The target is a STAS/SEC14 domain-containing protein from a Betaproteobacteria bacterium.

Target sequence: MRYKFTMIHDCLRAELVGRESVDETQEFIRAVAAQAQKTRCPRILVWVRRSRPIFKVEQYRISEYFKQLAANREVRVALLADSEEVRAAHEYIEVLARQQGANVRAFREEPPALEWLKAPVLQSQEKR

Starting binder sequence: SIAAAIIAIAIALVAGPPPYYYEELEEELGEEELEELRERLRRDERDFDRRMREVLEIVAELN

Predicted starting complex, target first:
């Protein structure tokens, strides 16, 4: 497993490569948390490469967590993946997040993800 | 808050696709590959509560 952090347009960009285990996942989460606290950055892009999903989504009952996340409108998390299995997981997470009003979205390419992360909160809502 | 963002990332990193995604794969796999997939899923399920608690402890440390 390898990972890298970059600041881009006031967004934290976290790239994860070759994550296969729970221990590797915990190491990465600690690293992202440290970087996000250091930068005070609530807008994060996570790019997951050469990795596999670990759990079934229903096991988490995650709607409660997304309700709490929705109260923090400044927080945005964009998810990128390079495999169909991980992308399918991200798209399902996006559906669950949308149901609760949480700002978590799945993207196929980085440029649209960065545009969404940079957008003002009112602008994102009004362009509907 | 940063804690909320990390929770969302943790969920996205551990979550797998919905069950119907695996149902399609199971129909395409041979017997050996299917048993390997089932064993992986059983192992992950056995460790579920511990793994989620460990992730949430990381978030608690951010307070």
């Amino acid at each position: 497993m390898r990972y890298k952090f970059t600041m881009i347009h006031d967004c934290l960009r976290a790239e994860l490569v070759g994550r296969e285990s729970v221990d590797e996942t915990q190491e990465f989460i600690r690293a992202v948390a440290a970087q996000a606290q250091k930068t005070r950055c609530p807008r994060i892009l996570v790019w997951v490469r050469r990795s596999r999903p670990i759990f079934k989504v229903e096991q988490y009952r995650i709607s409660e967590y997304f309700k709490q996340l929705a109260a923090n409108r400044e927080v945005r998390v964009a998810l990128l993946a390079d495999s169909e299995e991980v992308r399918a997981a991200h798209e399902y997470i996006e559906v669950l997040a949308r149901q609760q009003g949480a700002n978590v979205r799945a993207f196929r390419e980085e440029p649209p993800a960065l545009e969404w992360l940079k957008a003002p909160v009112l602008q994102s809502q009004e362009k509907r | 808050s940063i804690a909320a963002a990390i929770i969302a990332i943790a969920i996205a990193l551990v979550a797998g696709p919905p069950p119907y995604y695996y149902e399609e794969l199971e129909e395409e796999l041979g017997e050996e590959e299917l048993e390997e997939l089932r064993e992986r899923l059983r192992r992950d399920e056995r460790d579920f509560d511990r793994r989620m608690r460990e992730v949430l402890e990381i978030v608690a440390e951010l307070n």

All structures and outcomes below are computed by a structural model, and remain plausible but untested predictions.

## Design 1: I11V and D47E

The binder's Ile11, in helix 1, becomes valine, and its Asp47, in helix 3, becomes glutamate. Neither has reliable contacts, because the model cannot place the starting binder with confidence. The pair is predicted to be beneficial, and this design becomes the template. Val11 sits against the target's Ile62, Tyr65 and Phe66, and Glu47 against its Phe55. The smaller valine may fit that hydrophobic patch better, but the two effects cannot be separated.

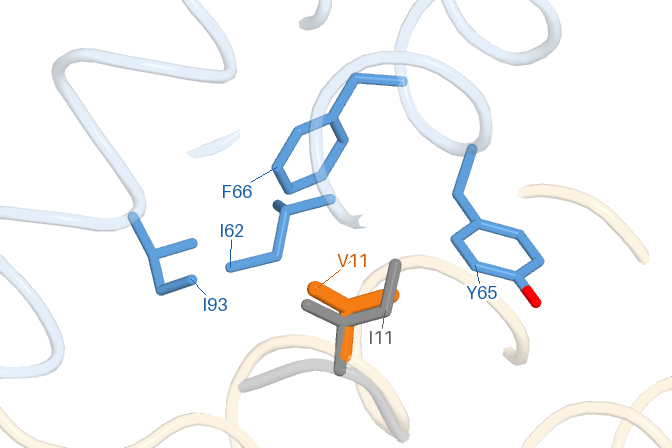
I11V (old side chain gray, new one orange) is shown with target residues Ile62, Tyr65, Phe66 and Ile93 (blue). The close-ups each come from a single predicted structure, whose polar contacts are dashed; the discussion ignores those that don't recur across predictions.

## Design 2: G16A

Gly16, in the binder loop after helix 1, forms a backbone hydrogen bond with the target's Phe55. With alanine, computed binding goes up, and the template is updated. Ala16 keeps that bond and adds another to the backbone of target Val57, while the binder's Val14 gains packing against target Thr25 and Ile54. Some nearby contacts disappear, but the less flexible alanine probably steadies the pairing of the two loops.

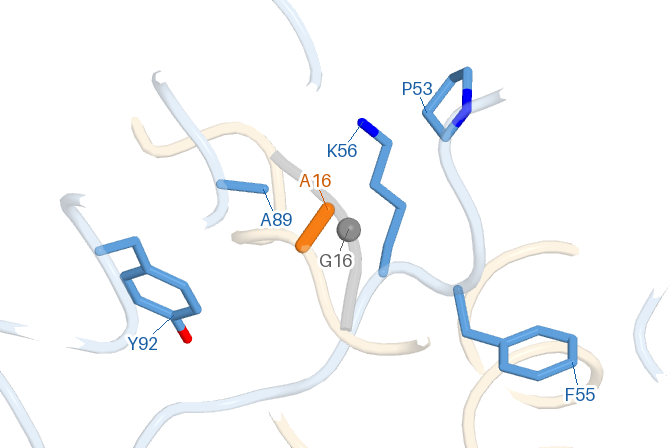
G16A is shown with target Pro53, Phe55, Lys56 and Tyr92.

## Design 3: R51F

Arg51, in binder helix 3, touches the target's Val22, forms a salt bridge with Asp23 and hydrogen-bonds to Gln26. Phenylalanine brings a large predicted gain and joins the template. Its ring lies against target Val22, Thr25, Gln26 and Phe55. Covering this largely nonpolar surface appears to be worth much more than the lost polar bonds.

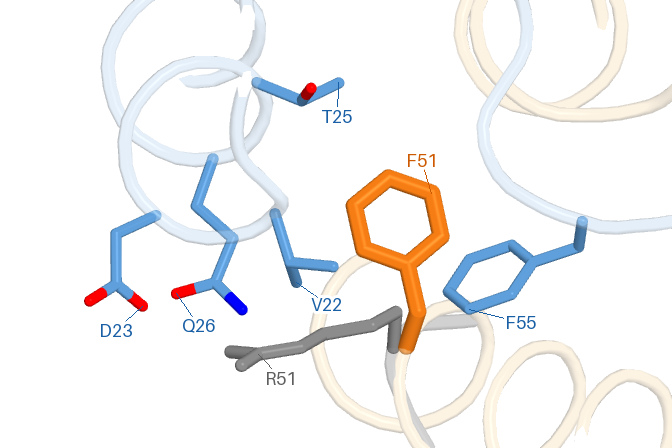
R51F is shown with target Val22, Asp23, Thr25, Gln26 and Phe55.

## Design 4: D44W

Asp44, in binder helix 3, rests on the target's Phe55 and hydrogen-bonds to the Lys56 backbone. Tryptophan is predicted to be neutral, so the template stands. Trp44 contacts both residues but gives up the hydrogen bond, perhaps an even trade.

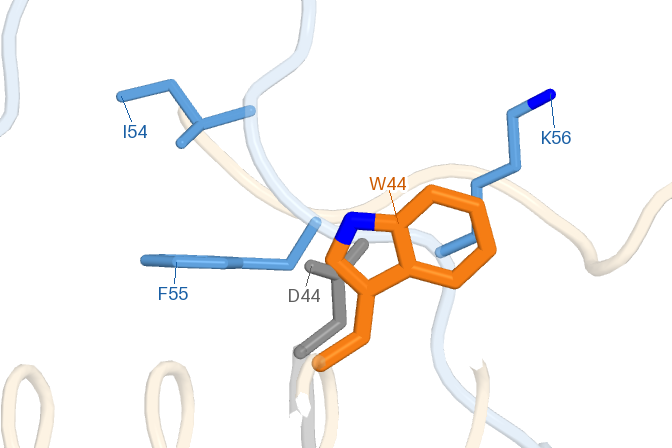
D44W is shown with target Ile54, Phe55 and Lys56.

## Design 5: V14Y and P18R

Val14, at the end of binder helix 1, contacts the target's Thr25, Ile54 and Phe55, pairing backbones with the last two. The binder's loop residue Pro18 lies on target Val57 and Glu58. With tyrosine and arginine in their places, the design underperforms in silico and is set aside. Tyr14 touches target Val22 and Phe55 but loses the backbone bonds, and Arg18 only grazes the target. Either a crowding ring or a loosened loop could be responsible.

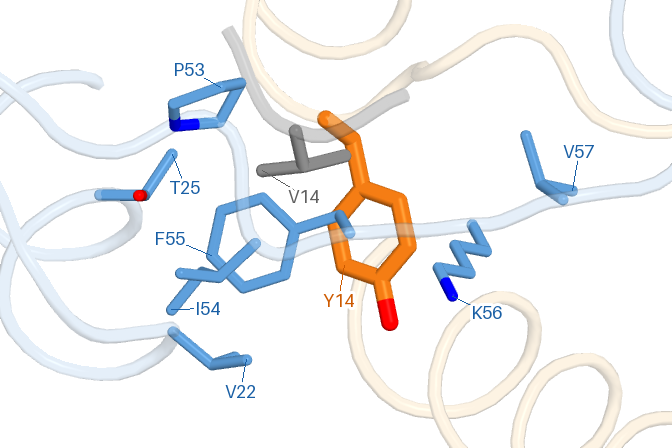
V14Y is shown with target Val22, Thr25, Ile54 and Phe55.

## Design 6: E54T

Glu54, in binder helix 3, hydrogen-bonds to the target's Gln26. Threonine leaves computed binding about level and is not adopted. Thr54 touches Gln26 without the bond, suggesting that the bond contributes little.

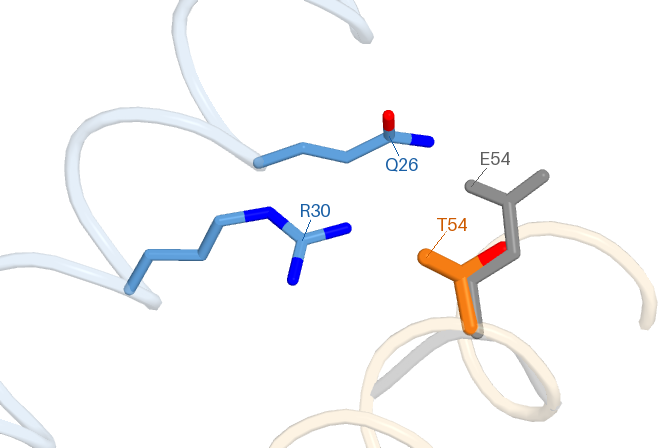
E54T is shown with target Gln26 and Arg30.

## Design 7: E54Y

Tyrosine now replaces the binder's Glu54, the partner of target Gln26. The result is neither a predicted gain nor a loss, and Glu54 stays. Tyr54 leans on target Gln26 and Arg30 and hydrogen-bonds to the latter. These polar side chains are probably too exposed to reward extra contact.

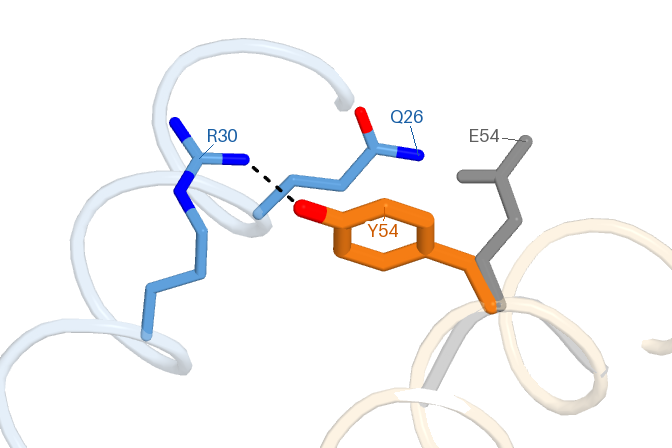
E54Y is shown with target Gln26 and Arg30.

## Design 8: E47Y

The binder's Glu47, which lies against target Phe55, becomes tyrosine. The design matches the template in silico and does not replace it. Tyr47 touches the same residue, so an aromatic ring seems to offer nothing beyond glutamate's aliphatic stem.

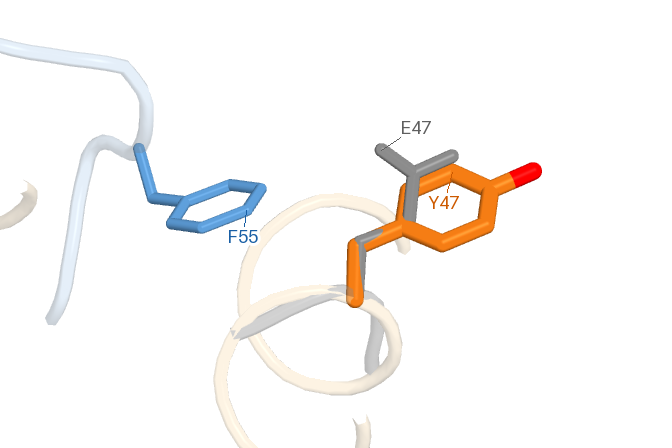
E47Y is shown with target Phe55.

## Design 9: D49S

Asp49, in binder helix 3, forms a salt bridge with the target's Arg61. Serine is expected to bind about as well, and the template is unchanged. Ser49 makes no lasting target contact, so the bridge appears dispensable, perhaps because the binder's Glu45 also pairs with Arg61.

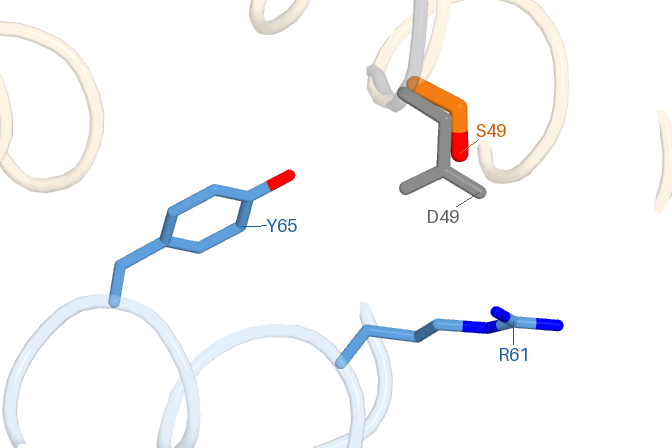
D49S is shown with target Arg61 and Tyr65.

## Design 10: E54M

Methionine replaces the binder's Glu54, which hydrogen-bonds to target Gln26. The substitution is predicted to be neutral and is not kept. Met54 rests against Gln26, where nonpolar contact apparently serves no better than a polar bond.

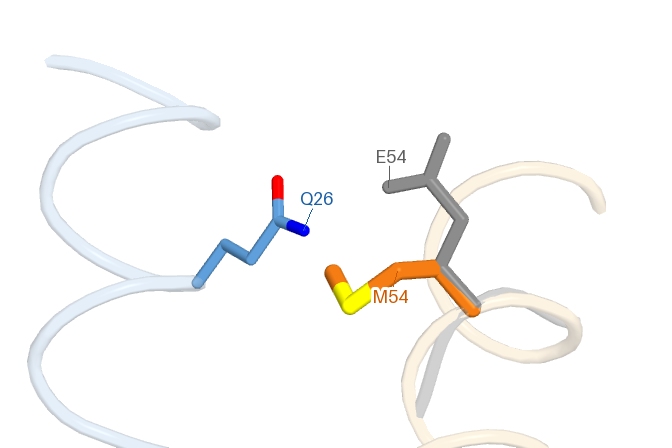
E54M is shown with target Gln26.

## Design 11: E45R

Glu45, in binder helix 3, forms a salt bridge with the target's Arg61 and hydrogen-bonds to the backbone of Glu58, close to that residue's like charge. With arginine, computed binding hardly moves, and Glu45 is retained. Arg45 bridges to Glu58 instead and still touches Arg61. Since the target offers both charges here, one pairing likely stands in for the other.

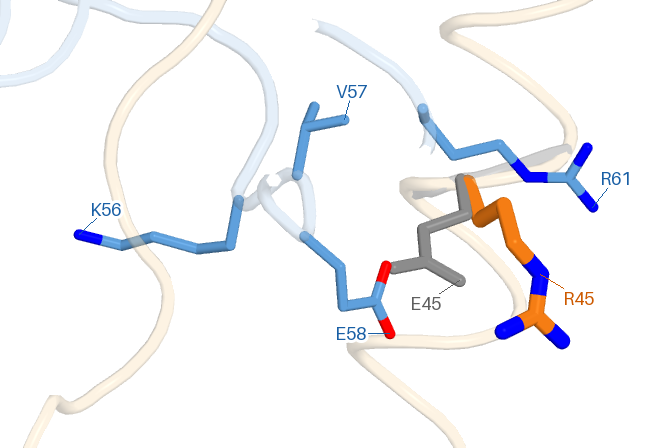
E45R is shown with target Lys56, Val57, Glu58 and Arg61.

## Design 12: L62I

Leu62, near the end of binder helix 3, contacts the target's Ala33 and Gln37, with a backbone hydrogen bond to the latter. Isoleucine performs on a par in silico, so leucine stays. Ile62 preserves all these contacts, suggesting that the position of the branch matters little.

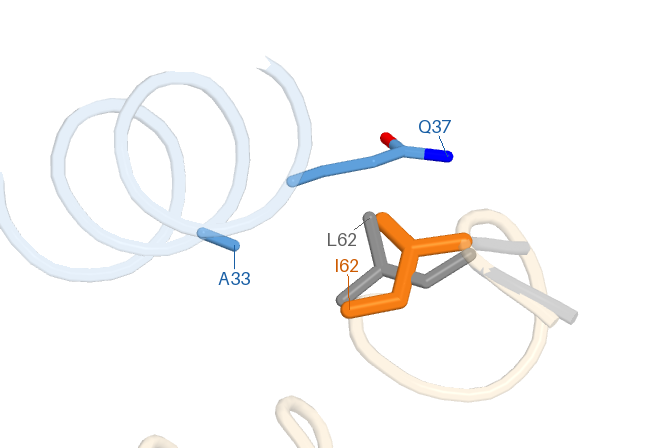
L62I is shown with target Ala33 and Gln37.

## Design 13: A8G

Ala8, in binder helix 1, only brushes the target's Phe66, Leu69, Val77 and Val104. Glycine makes no appreciable predicted difference and is not carried forward. Gly8 remains near Phe66 and Leu69, and the missing methyl group probably contributed little packing.

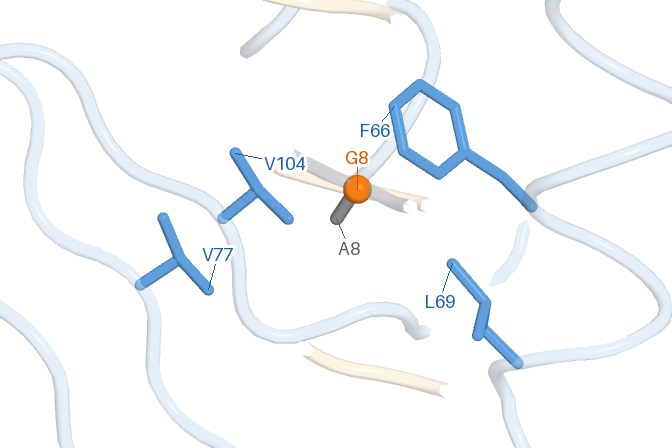
A8G is shown with target Phe66, Leu69, Val77 and Val104.

## Design 14: D44P

Proline replaces the binder's Asp44, which contacts target Phe55 and the Lys56 backbone. This is expected to be a weaker binder, and the template stands. Pro44 scarcely reaches target Phe55, Lys56 or Val57. Tryptophan also lost the hydrogen bond without a penalty, so the likelier causes are lost packing or proline's strain on helix 3.

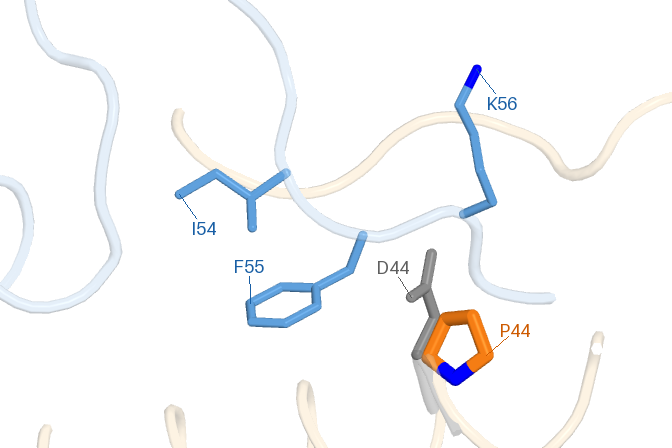
D44P is shown with target Ile54, Phe55 and Lys56.

## Design 15: E54K

Lysine reverses the charge of the binder's Glu54, beside target Gln26. Computed binding holds steady, and the template keeps glutamate. Like the other replacements, Lys54 lies against Gln26, so this position seems indifferent to charge as well as size.

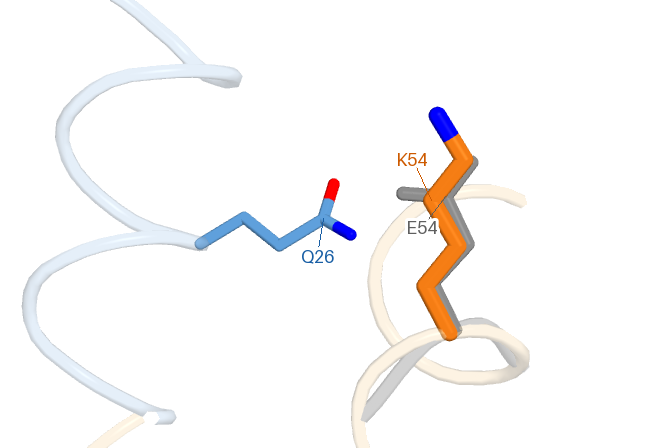
E54K is shown with target Gln26.

## Design 16: V14L and Y20I

The binder's Val14, against target Thr25, Ile54 and Phe55, becomes leucine. Its loop residue Tyr20, which grazes target Tyr92, becomes isoleucine. Together they give a predicted loss and are dropped. Leu14 keeps valine's contacts and backbone bonds, Ile20 has no stable target contact, and the binder's Phe51 loses touch with target Phe55. Leucine may crowd that junction, but the contacts do not establish which substitution is responsible.

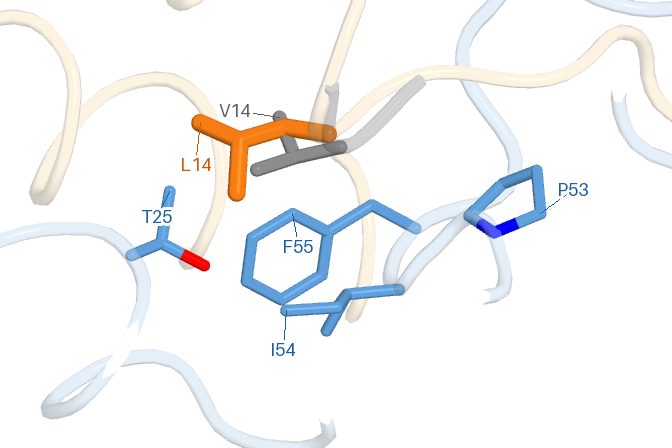
V14L is shown with target Thr25, Pro53, Ile54 and Phe55.

## Design 17: I9F and P17E

Ile9, in binder helix 1, sits on the target's strand residues Ile44, Val46 and Val77, while the binder's loop residue Pro17 lies on target Tyr92. Phenylalanine and glutamate at these positions are predicted to be strongly deleterious, and neither is kept. Phe9 additionally reaches target Phe28, Ile29 and Val32. Glu17 leaves Tyr92 and forms a salt bridge with target Lys56, but approaches the like charge of Glu85. The binder's Leu13 and Val14 both lose packing, so the ring may displace the helix, or the loop may suffer without proline.

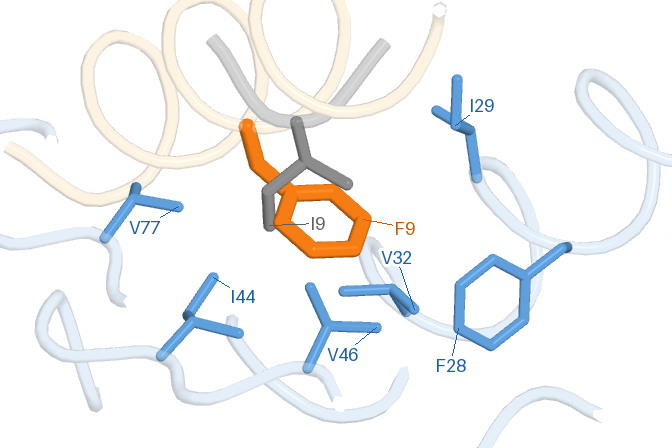
I9F is shown with target Phe28, Ile29, Val32, Ile44, Val46 and Val77.

## Design 18: A15F and I58D

The binder's loop residue Ala15, touching target Val57, becomes phenylalanine. Its Ile58, in helix 3 against target Ile29 and Arg30, becomes aspartate. Computed binding falls sharply, and the template is retained. Phe15 reaches target residues Pro53 to Phe55, Ala89, His90 and Ile93, while Asp58 only skims Gln37, and the binder's Ile6 and Leu13 lose packing. A charge in place of a hydrophobic contact is a plausible cause, as is a bulky ring shifting the binder.

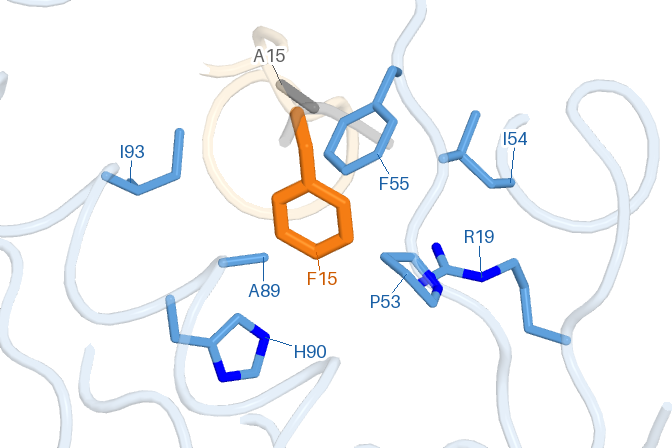
A15F is shown with target Pro53, Ile54, Phe55, Ala89, His90 and Ile93.

## Design 19: E45R and F51Y

Arginine replaces the binder's Glu45, beside target Glu58 and Arg61, and tyrosine replaces its Phe51, against target Val22, Thr25, Gln26 and Phe55. The combination is predicted to be neutral and is not adopted. Arg45 again bridges to Glu58, and Tyr51 keeps the same four partners. Since E45R alone was also neutral, the added hydroxyl seems well tolerated.

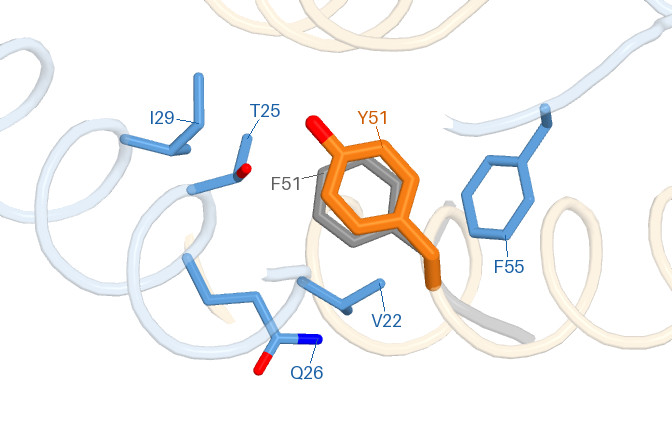
F51Y is shown with target Val22, Thr25, Gln26, Ile29 and Phe55.

## The resulting binder

The best design overall is design 3, carrying I11V, G16A, D47E and R51F. It far outperforms the starting binder in silico, and its interface is modelled with confidence.

Final sequence: SIAAAIIAIAVALVAAPPPYYYEELEEELGEEELEELRERLRRDEREFDRFMREVLEIVAELN

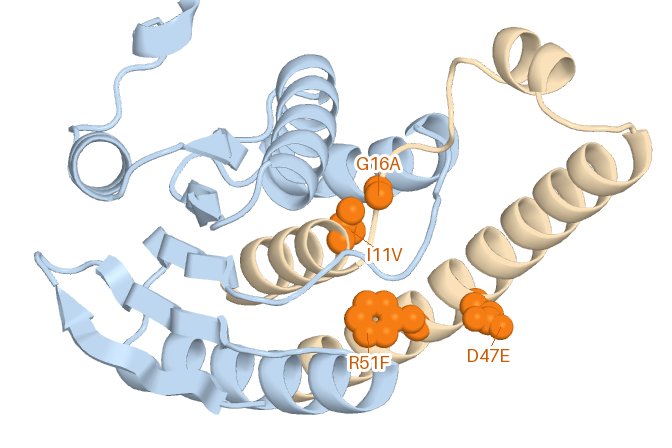
The final complex is shown with the target pale blue, the binder pale orange and the side chains that differ from the start as orange spheres.

## What this target wants

The predictions favor a hydrophobic helix 1 with modest side chains: Ile9 on the target's strands, Val11 against its Ile62, Tyr65 and Phe66, and Leu13 against its Leu16, Thr25 and Phe28. Binder Val14 and Ala16 pair backbones with the target loop from Ile54 to Val57, and alanine is preferred to glycine at 16. On helix 3, the clearest preference is an aromatic ring at 51, covering target Val22, Thr25, Gln26 and Phe55. Binder Phe48, Val55, Ile58 and Leu62 extend the nonpolar face.

Binder positions 45, 47, 49 and 54 appear permissive, and extra polar bonds or bulk there bring no predicted gain. The predictions argue against proline at 44. They also suggest caution with larger residues at 9, 14 and 15, aspartate at 58, and replacing Pro17, Pro18 or Tyr20, although each of these changes was tested only as part of a pair.